The starting design is a helical minibinder of 86 residues that lays its first and fourth helices against a largely helical face of its target, an ABM domain-containing protein from Actinomycetota.

Target sequence: MYARVTVVQGSPDRIEQGIDSFESAVLPAAKSVDGYKAAFLLADRKTGKGIGITLWESEEARRRGAEAVDHARAATIKAMGGRVPPVEDFEVVASDL

Starting binder: SEDEDDRSAIKGYLNAALITAKKANDPELLRAILALAKASGTVDSLSAQAKKIVESAKDPETKKSIAKLFSFLFPDLRELAERIAQ

Folding the sequences together gives this model.
């Protein structure tokens, strides 16, 4: 299982806009890709720090997922008041999922 | 740049609206969203066009999703999106 991870400093006052954007734009785009597994938006509401995670069945699915989601990702980062950072790619090497 | 981020964000919301319309199997809604994506004009005229698109959606869940997406593109639609979500 393969992850794309985004760590972003947003604005604490805009976390709800980030949630709304993630649910309305990121999730539909990610779910449209064959090999989609899951997605998460984590936030520290006090600081506005956010972590976006998308999980993929294979490296190829993650690559296609990146192409499908990158614009919605940028939209969501902007909605929560952040600057678009580099994405970090990982393999899930241990989990209880 | 901020200009590239802004253009990317607009594409993000329009693409999600297109995906939503395709999933709803609503070809008239899909055509209307495509027409909006190509349109030029004042913010007021584009916002009015976007409002008509939301109102034309047949499926309640699709209408809710499109209204939310368009509220990010057109701030004037924020109240409409909130009413639909209730």

All structures here are computed, and each change in binding reflects how a predictive model judges the variant's interface, with nothing measured.

Along the binder's first helix, D5 rests on target V84 and D6 forms a salt bridge with target K78. Binder S8 hydrogen-bonds to target H71, and binder K11 leans on the same histidine. Binder A9, A16 and I19 meet target A75, A25 and the P28–A29 pair, respectively. Binder Y13 lies against target S21, A25 and A75, hydrogen-bonding to S21 and the backbone of A75. From the fourth helix, K68 pairs with target D20, L69 covers target S24 and A25, and F72 sits against target D20, S21 and A79. Each mutant is made from, and compared with, the parent sequence, meaning the best design so far.

The F72→M mutant is predicted to be a severely compromised binder. In the parent sequence, the phenylalanine ring lies across target D20, S21 and A79; with methionine, the model finds no convincing placement for the binder. Methionine is hydrophobic too, but it is flexible and lacks a flat face, which suggests that this site depends on shape as well as nonpolar character.

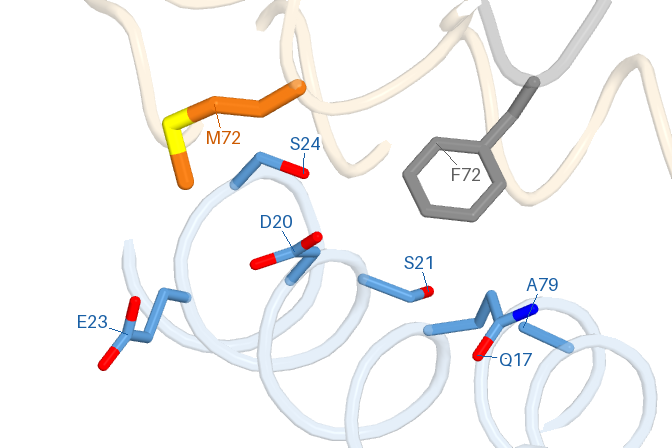
F72→M laid onto the parent's pose near target D20, S21 and A79, with the old side chain gray, the new one orange and target residues blue. Here and below, any dashes link polar atoms that lie close in one sampled model; the text counts only contacts that most of the models share.

Given E2→K, the model expects greatly diminished binding. The glutamate only grazes target R83, and the lysine makes no lasting contact. The binder also shifts, and its D5 leaves target V84. A plausible cause is charge reversal, which puts a positive group near the target's arginine and may push the start of the helix away.

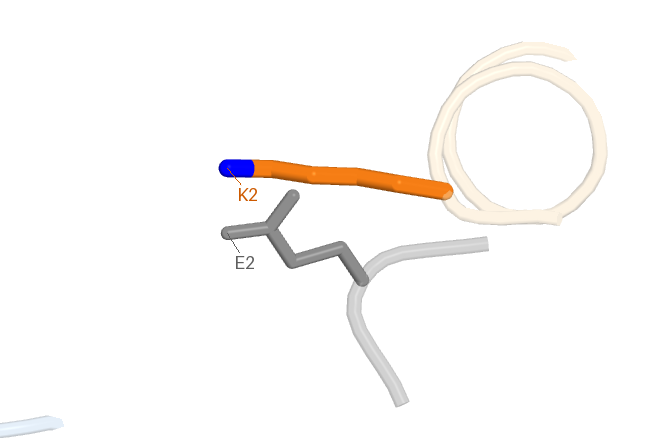
E2→K, with the old binder laid onto the new pose and no target residue near enough to draw.

With K11→T, binding is expected to stay about level, and the parent sequence is retained. Threonine rests against target H71, as lysine does. Neither the length nor the positive charge of lysine appears necessary for that contact.

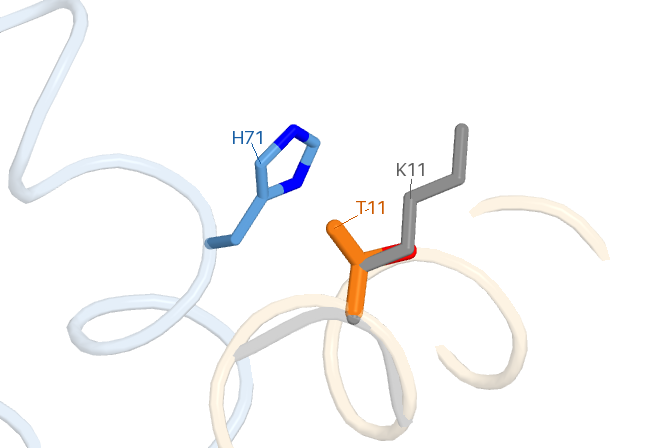
K11→T beside target H71.

The model indicates that G12→A drastically weakens the interface. The glycine, in the first helix, lightly brushes target A25, H71 and A72, whereas the alanine mutant has no reliable bound arrangement. Alanine usually stabilizes a helix better than glycine, so the likelier problem is space. Where helices approach closely, even one added methyl group can hold them apart.

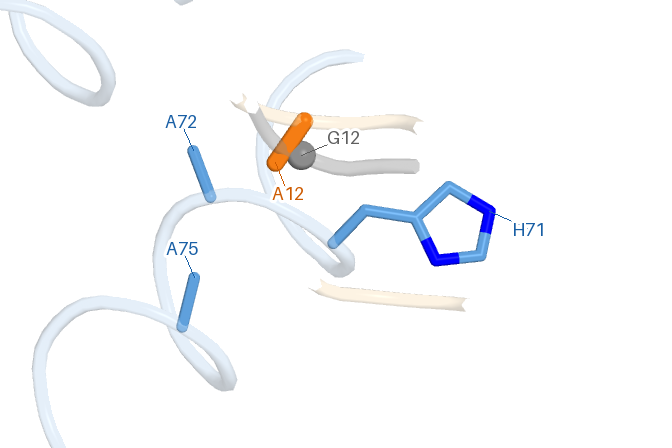
G12→A with target H71, A72 and A75.

The I19→V variant behaves, in the prediction, as a much poorer binder. Isoleucine spans target P28 and A29, while valine keeps P28 and loses A29. Both side chains are nonpolar and β-branched, so the loss probably comes from reach: one carbon fewer leaves part of this small hydrophobic patch uncovered.

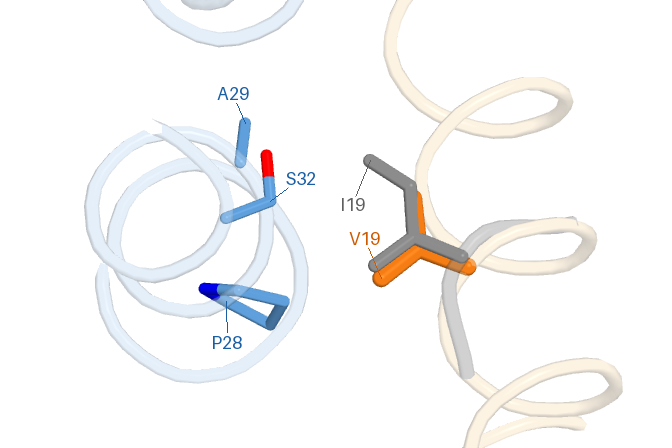
I19→V with target P28, A29 and S32.

For L69→V, predicted binding is sharply reduced. Leucine extends from the fourth helix to target S24 and A25, and with valine the model cannot settle on a complex. Valine is shorter and less comfortable in a helix, and either property could undermine packing against target residues too small to fill the gap.

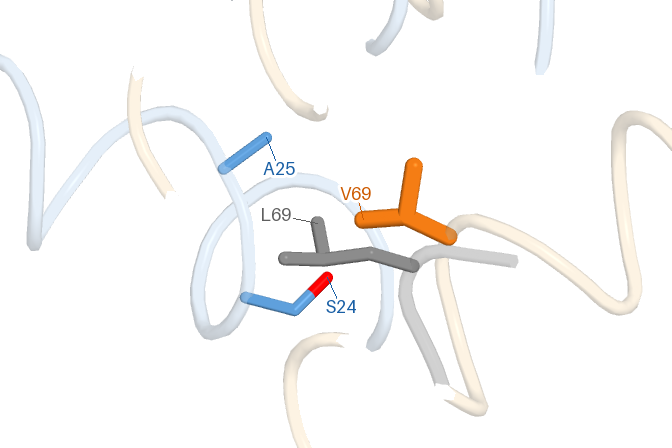
L69→V laid onto the parent's pose near target S24 and A25.

Once K11→Y is introduced, binding is expected to fall far below that of the parent sequence. The lysine's contact with target H71 gives way to a complex with no dependable geometry. Since threonine is accepted here, the missing charge is an unlikely cause. A large, rigid ring may simply not fit beside the histidine, where a flexible or compact side chain does.

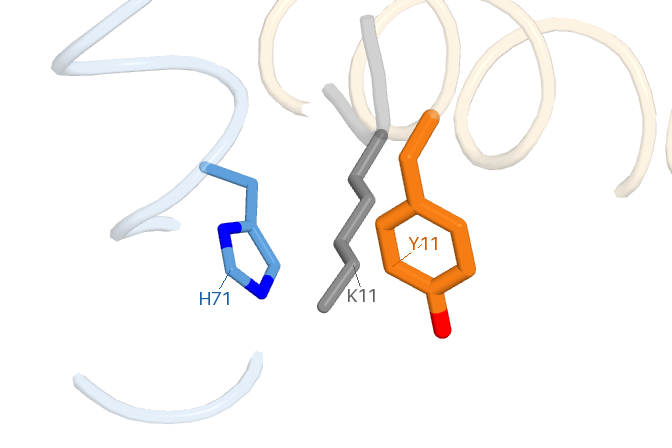
K11→Y laid onto the parent's pose near target H71.

According to the model, S8→E leaves the strength of the interface essentially intact. Glutamate hydrogen-bonds to target H71, as serine does, although binder D5 slips off target V84. Position 8 seems to accept polar partners of quite different lengths for the histidine. With no clear gain, serine stays.

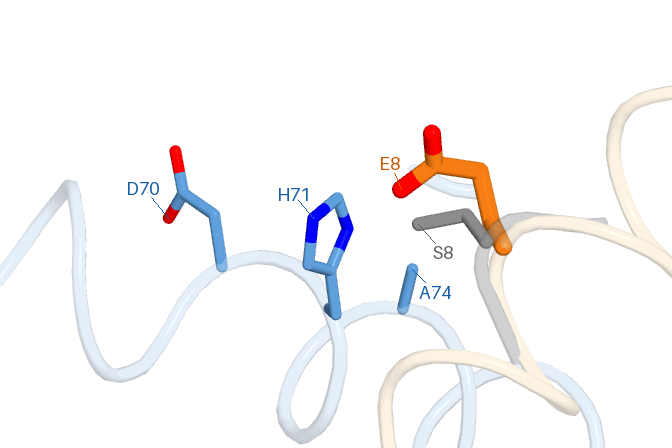
S8→E with target D70, H71 and A74.

The F72→Y mutant is modelled as a greatly impaired binder. Tyrosine gains a hydrogen bond to the backbone of target Q17 but gives up phenylalanine's packing against target D20, S21 and A79. Accommodating the hydroxyl may draw the ring out of its seat. Together with the methionine result, this points to a site suited to a plain phenyl ring, whose fit a new hydrogen bond does not replace.

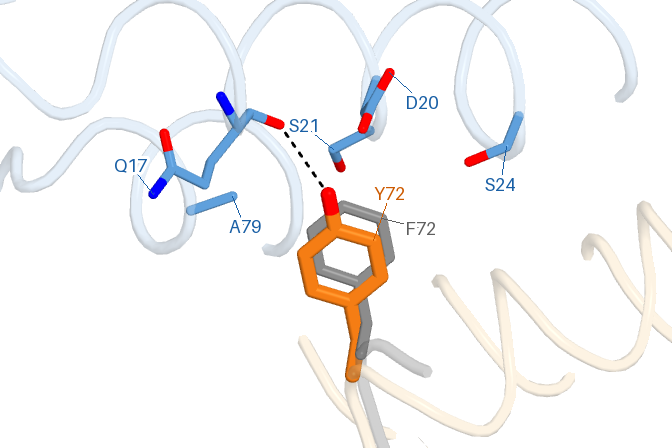
F72→Y with target Q17, D20, S21 and A79.

Given A9→I, the model anticipates a steep loss of binding. Alanine sits directly against target A75, and the isoleucine mutant cannot be placed with any assurance. An alanine facing an alanine lets two backbones come close, and a branched side chain probably wedges them apart. Position 12, about a turn along the same binder helix, is similarly intolerant of added bulk.

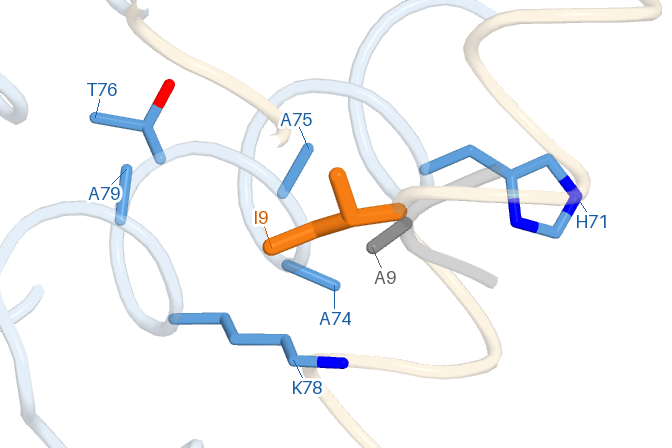
A9→I laid onto the parent's pose near target H71, A75 and K78.

With D5→E, binding is expected to increase, and this mutant becomes the parent sequence. Aspartate rests only on target V84. Glutamate keeps that contact, lies against target K78 and forms salt bridges with both K78 and R83. Elsewhere, binder E2 now packs and pairs with target R83, and binder F72 gains contact with target Q17. The extra methylene apparently carries the same negative charge far enough to engage the target's basic side chains, and may settle the start of the helix in doing so.

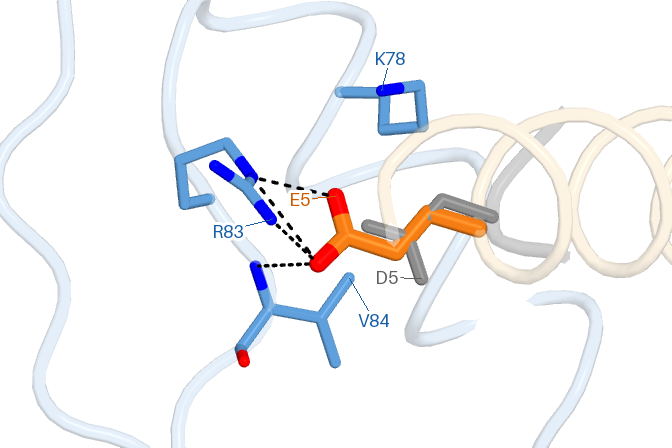
D5→E with target K78, R83 and V84.

The model finds that S1→T greatly weakens the interface. The terminal serine, just ahead of the first helix, makes only glancing contact with target R83, yet the threonine mutant yields no trustworthy complex. So light a contact does not explain so large a change.

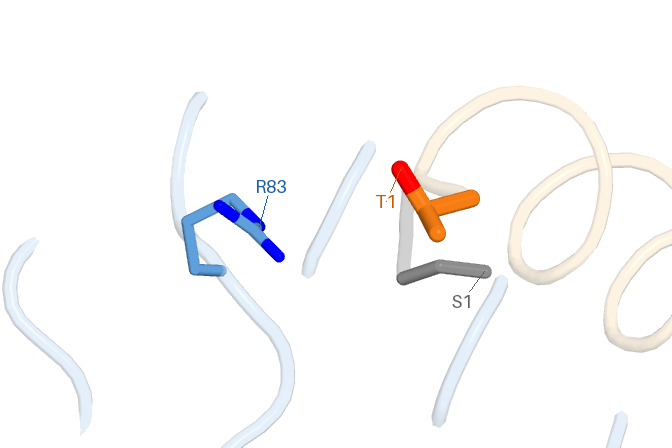
S1→T laid onto the parent's pose near target R83.

The E5→R variant is predicted to bind far more poorly than the parent sequence. Arginine still touches target V84, but the packing on target K78 and the salt bridges to K78 and R83 disappear, as does the pairing of binder E2 with R83. Arginine has ample length, so its charge is the likely fault. Comparing aspartate, glutamate and arginine suggests that position 5 needs both reach and a negative charge.

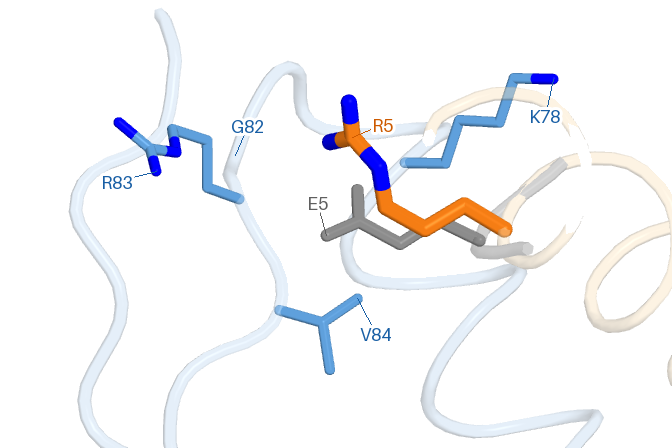
E5→R with target K78, R83 and V84.

For L34→R, the model expects improved binding, and the mutation joins E5 in the parent sequence. Position 34 lies in the binder's second helix, where neither leucine nor arginine has a sustained contact with the target. The contacts therefore do not account for the gain. An indirect effect on the binder's own fold or surface is possible.

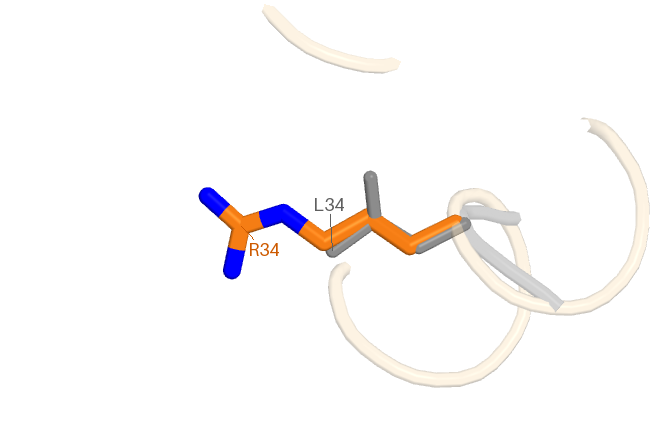
L34→R, with no target residue near enough to draw.

Once S65→E is made, predicted binding decreases. Neither residue at this fourth-helix position holds a contact with the target, but binder L69, one turn along, loses its packing on target A25. The larger, charged side chain may nudge the helix or its neighbors, a reading consistent with the sensitivity already seen at position 69.

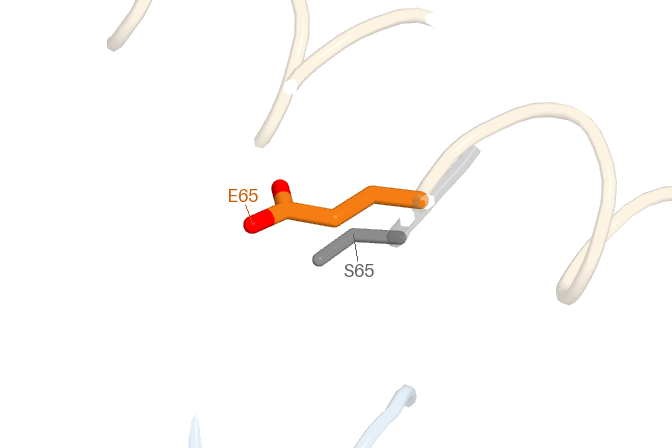
S65→E, with no target residue close enough to be shown.

By the model's account, D76→F weakens the interface. The aspartate, in the binder's fifth helix, has no regular partner on the target, whereas phenylalanine packs against target K78. At the same time, binder E2 loses its packing and salt bridge with target R83. The new contact seems not to repay that loss, and removing a negative charge near the target's basic patch may add to the cost.

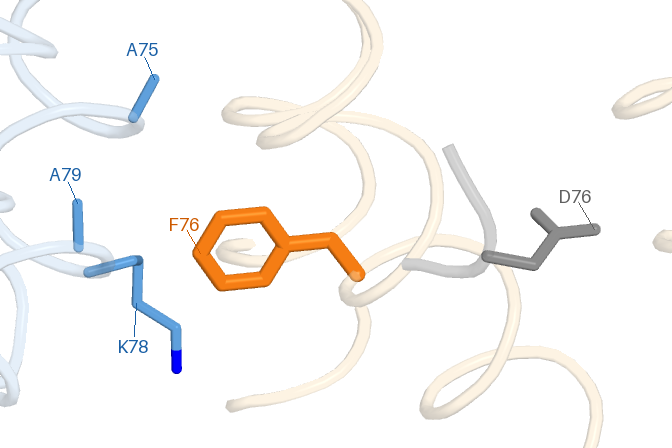
D76→F, with the old binder laid onto the new pose near target A75, K78 and A79.

The S45→E mutant is predicted to be roughly equivalent to the parent sequence and is not carried forward. Neither serine nor glutamate engages the target from this position in the third helix. An added carboxylate presumably offers little when it has no target partner within reach.

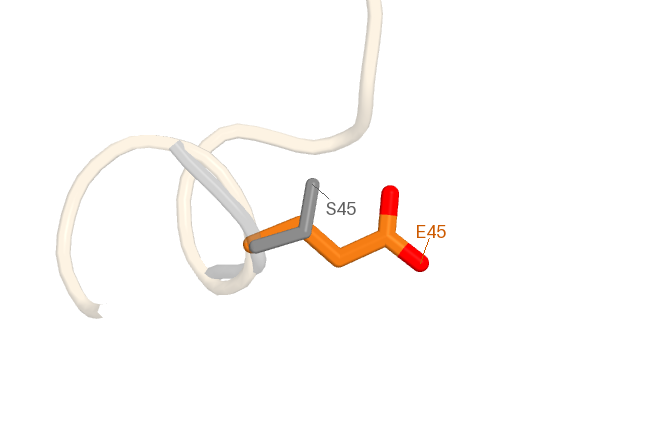
S45→E, with no target residue near enough to draw.

Given S40→K, the model expects essentially unaltered binding, so serine is kept. This binder loop residue makes no persistent contact with the target before or after the mutation. The lysine's charge is probably too far from the interface to matter.

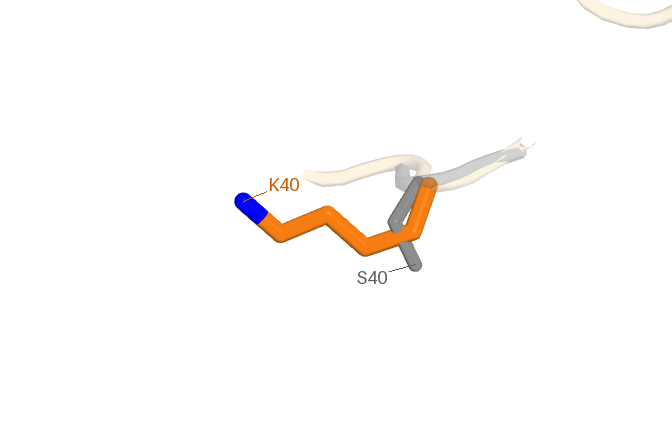
S40→K, with no target residue close enough to be shown.

With P27→K, binding is expected to remain about level, and the parent sequence stands. Both residues stay clear of the target at the start of the binder's second helix. Replacing proline relaxes a backbone constraint, but any local effect appears not to reach the binding face.

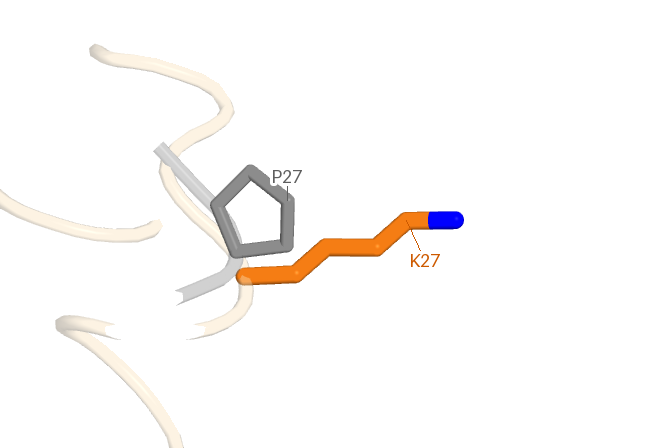
P27→K, with no target residue near enough to draw.

The best design overall carries D5→E and L34→R. It is predicted to bind far better than the starting design, and its interface is modelled with confidence. In this complex, binder E5 also packs against target R83 and hydrogen-bonds to the backbone of target V84.

Final binder: SEDEEDRSAIKGYLNAALITAKKANDPELLRAIRALAKASGTVDSLSAQAKKIVESAKDPETKKSIAKLFSFLFPDLRELAERIAQ

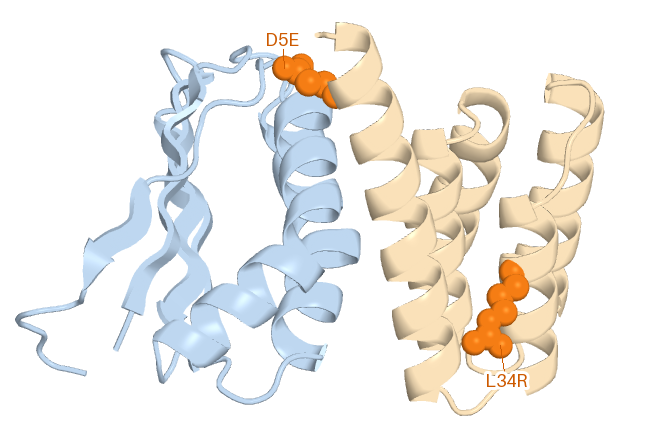
The whole final complex, with the target pale blue, the binder pale orange and the side chains that differ from the start as orange spheres.

For this target, the predictions favor an acidic start to the binder's first helix, facing target K78 and R83. Glutamate is preferred at binder position 5, supported by E2 and D6, and a positive charge at 2 or 5 is strongly disfavored. Farther along, the binder does best with very small residues, A9 and G12, against the target helix bearing H71 and A75. Target H71 accepts serine or glutamate as a hydrogen-bonding partner at binder position 8, and lysine or threonine, but not tyrosine, at position 11.

The favored nonpolar contacts are closely sized: binder I19 over target P28 and A29, binder L69 over target S24 and A25, and binder F72 against target Q17, D20, S21 and A79. Shortening either of the first two to valine, or exchanging the phenyl ring for methionine or tyrosine, carries a large predicted cost. Binder Y13, A16 and K68 hold their contacts in the final complex, though no mutant tests them. Outside the main contacts, the predictions favor R34 for reasons that remain unclear, tolerate the substitutions tried at 27, 40 and 45, and advise against threonine at 1, glutamate at 65 and phenylalanine at 76.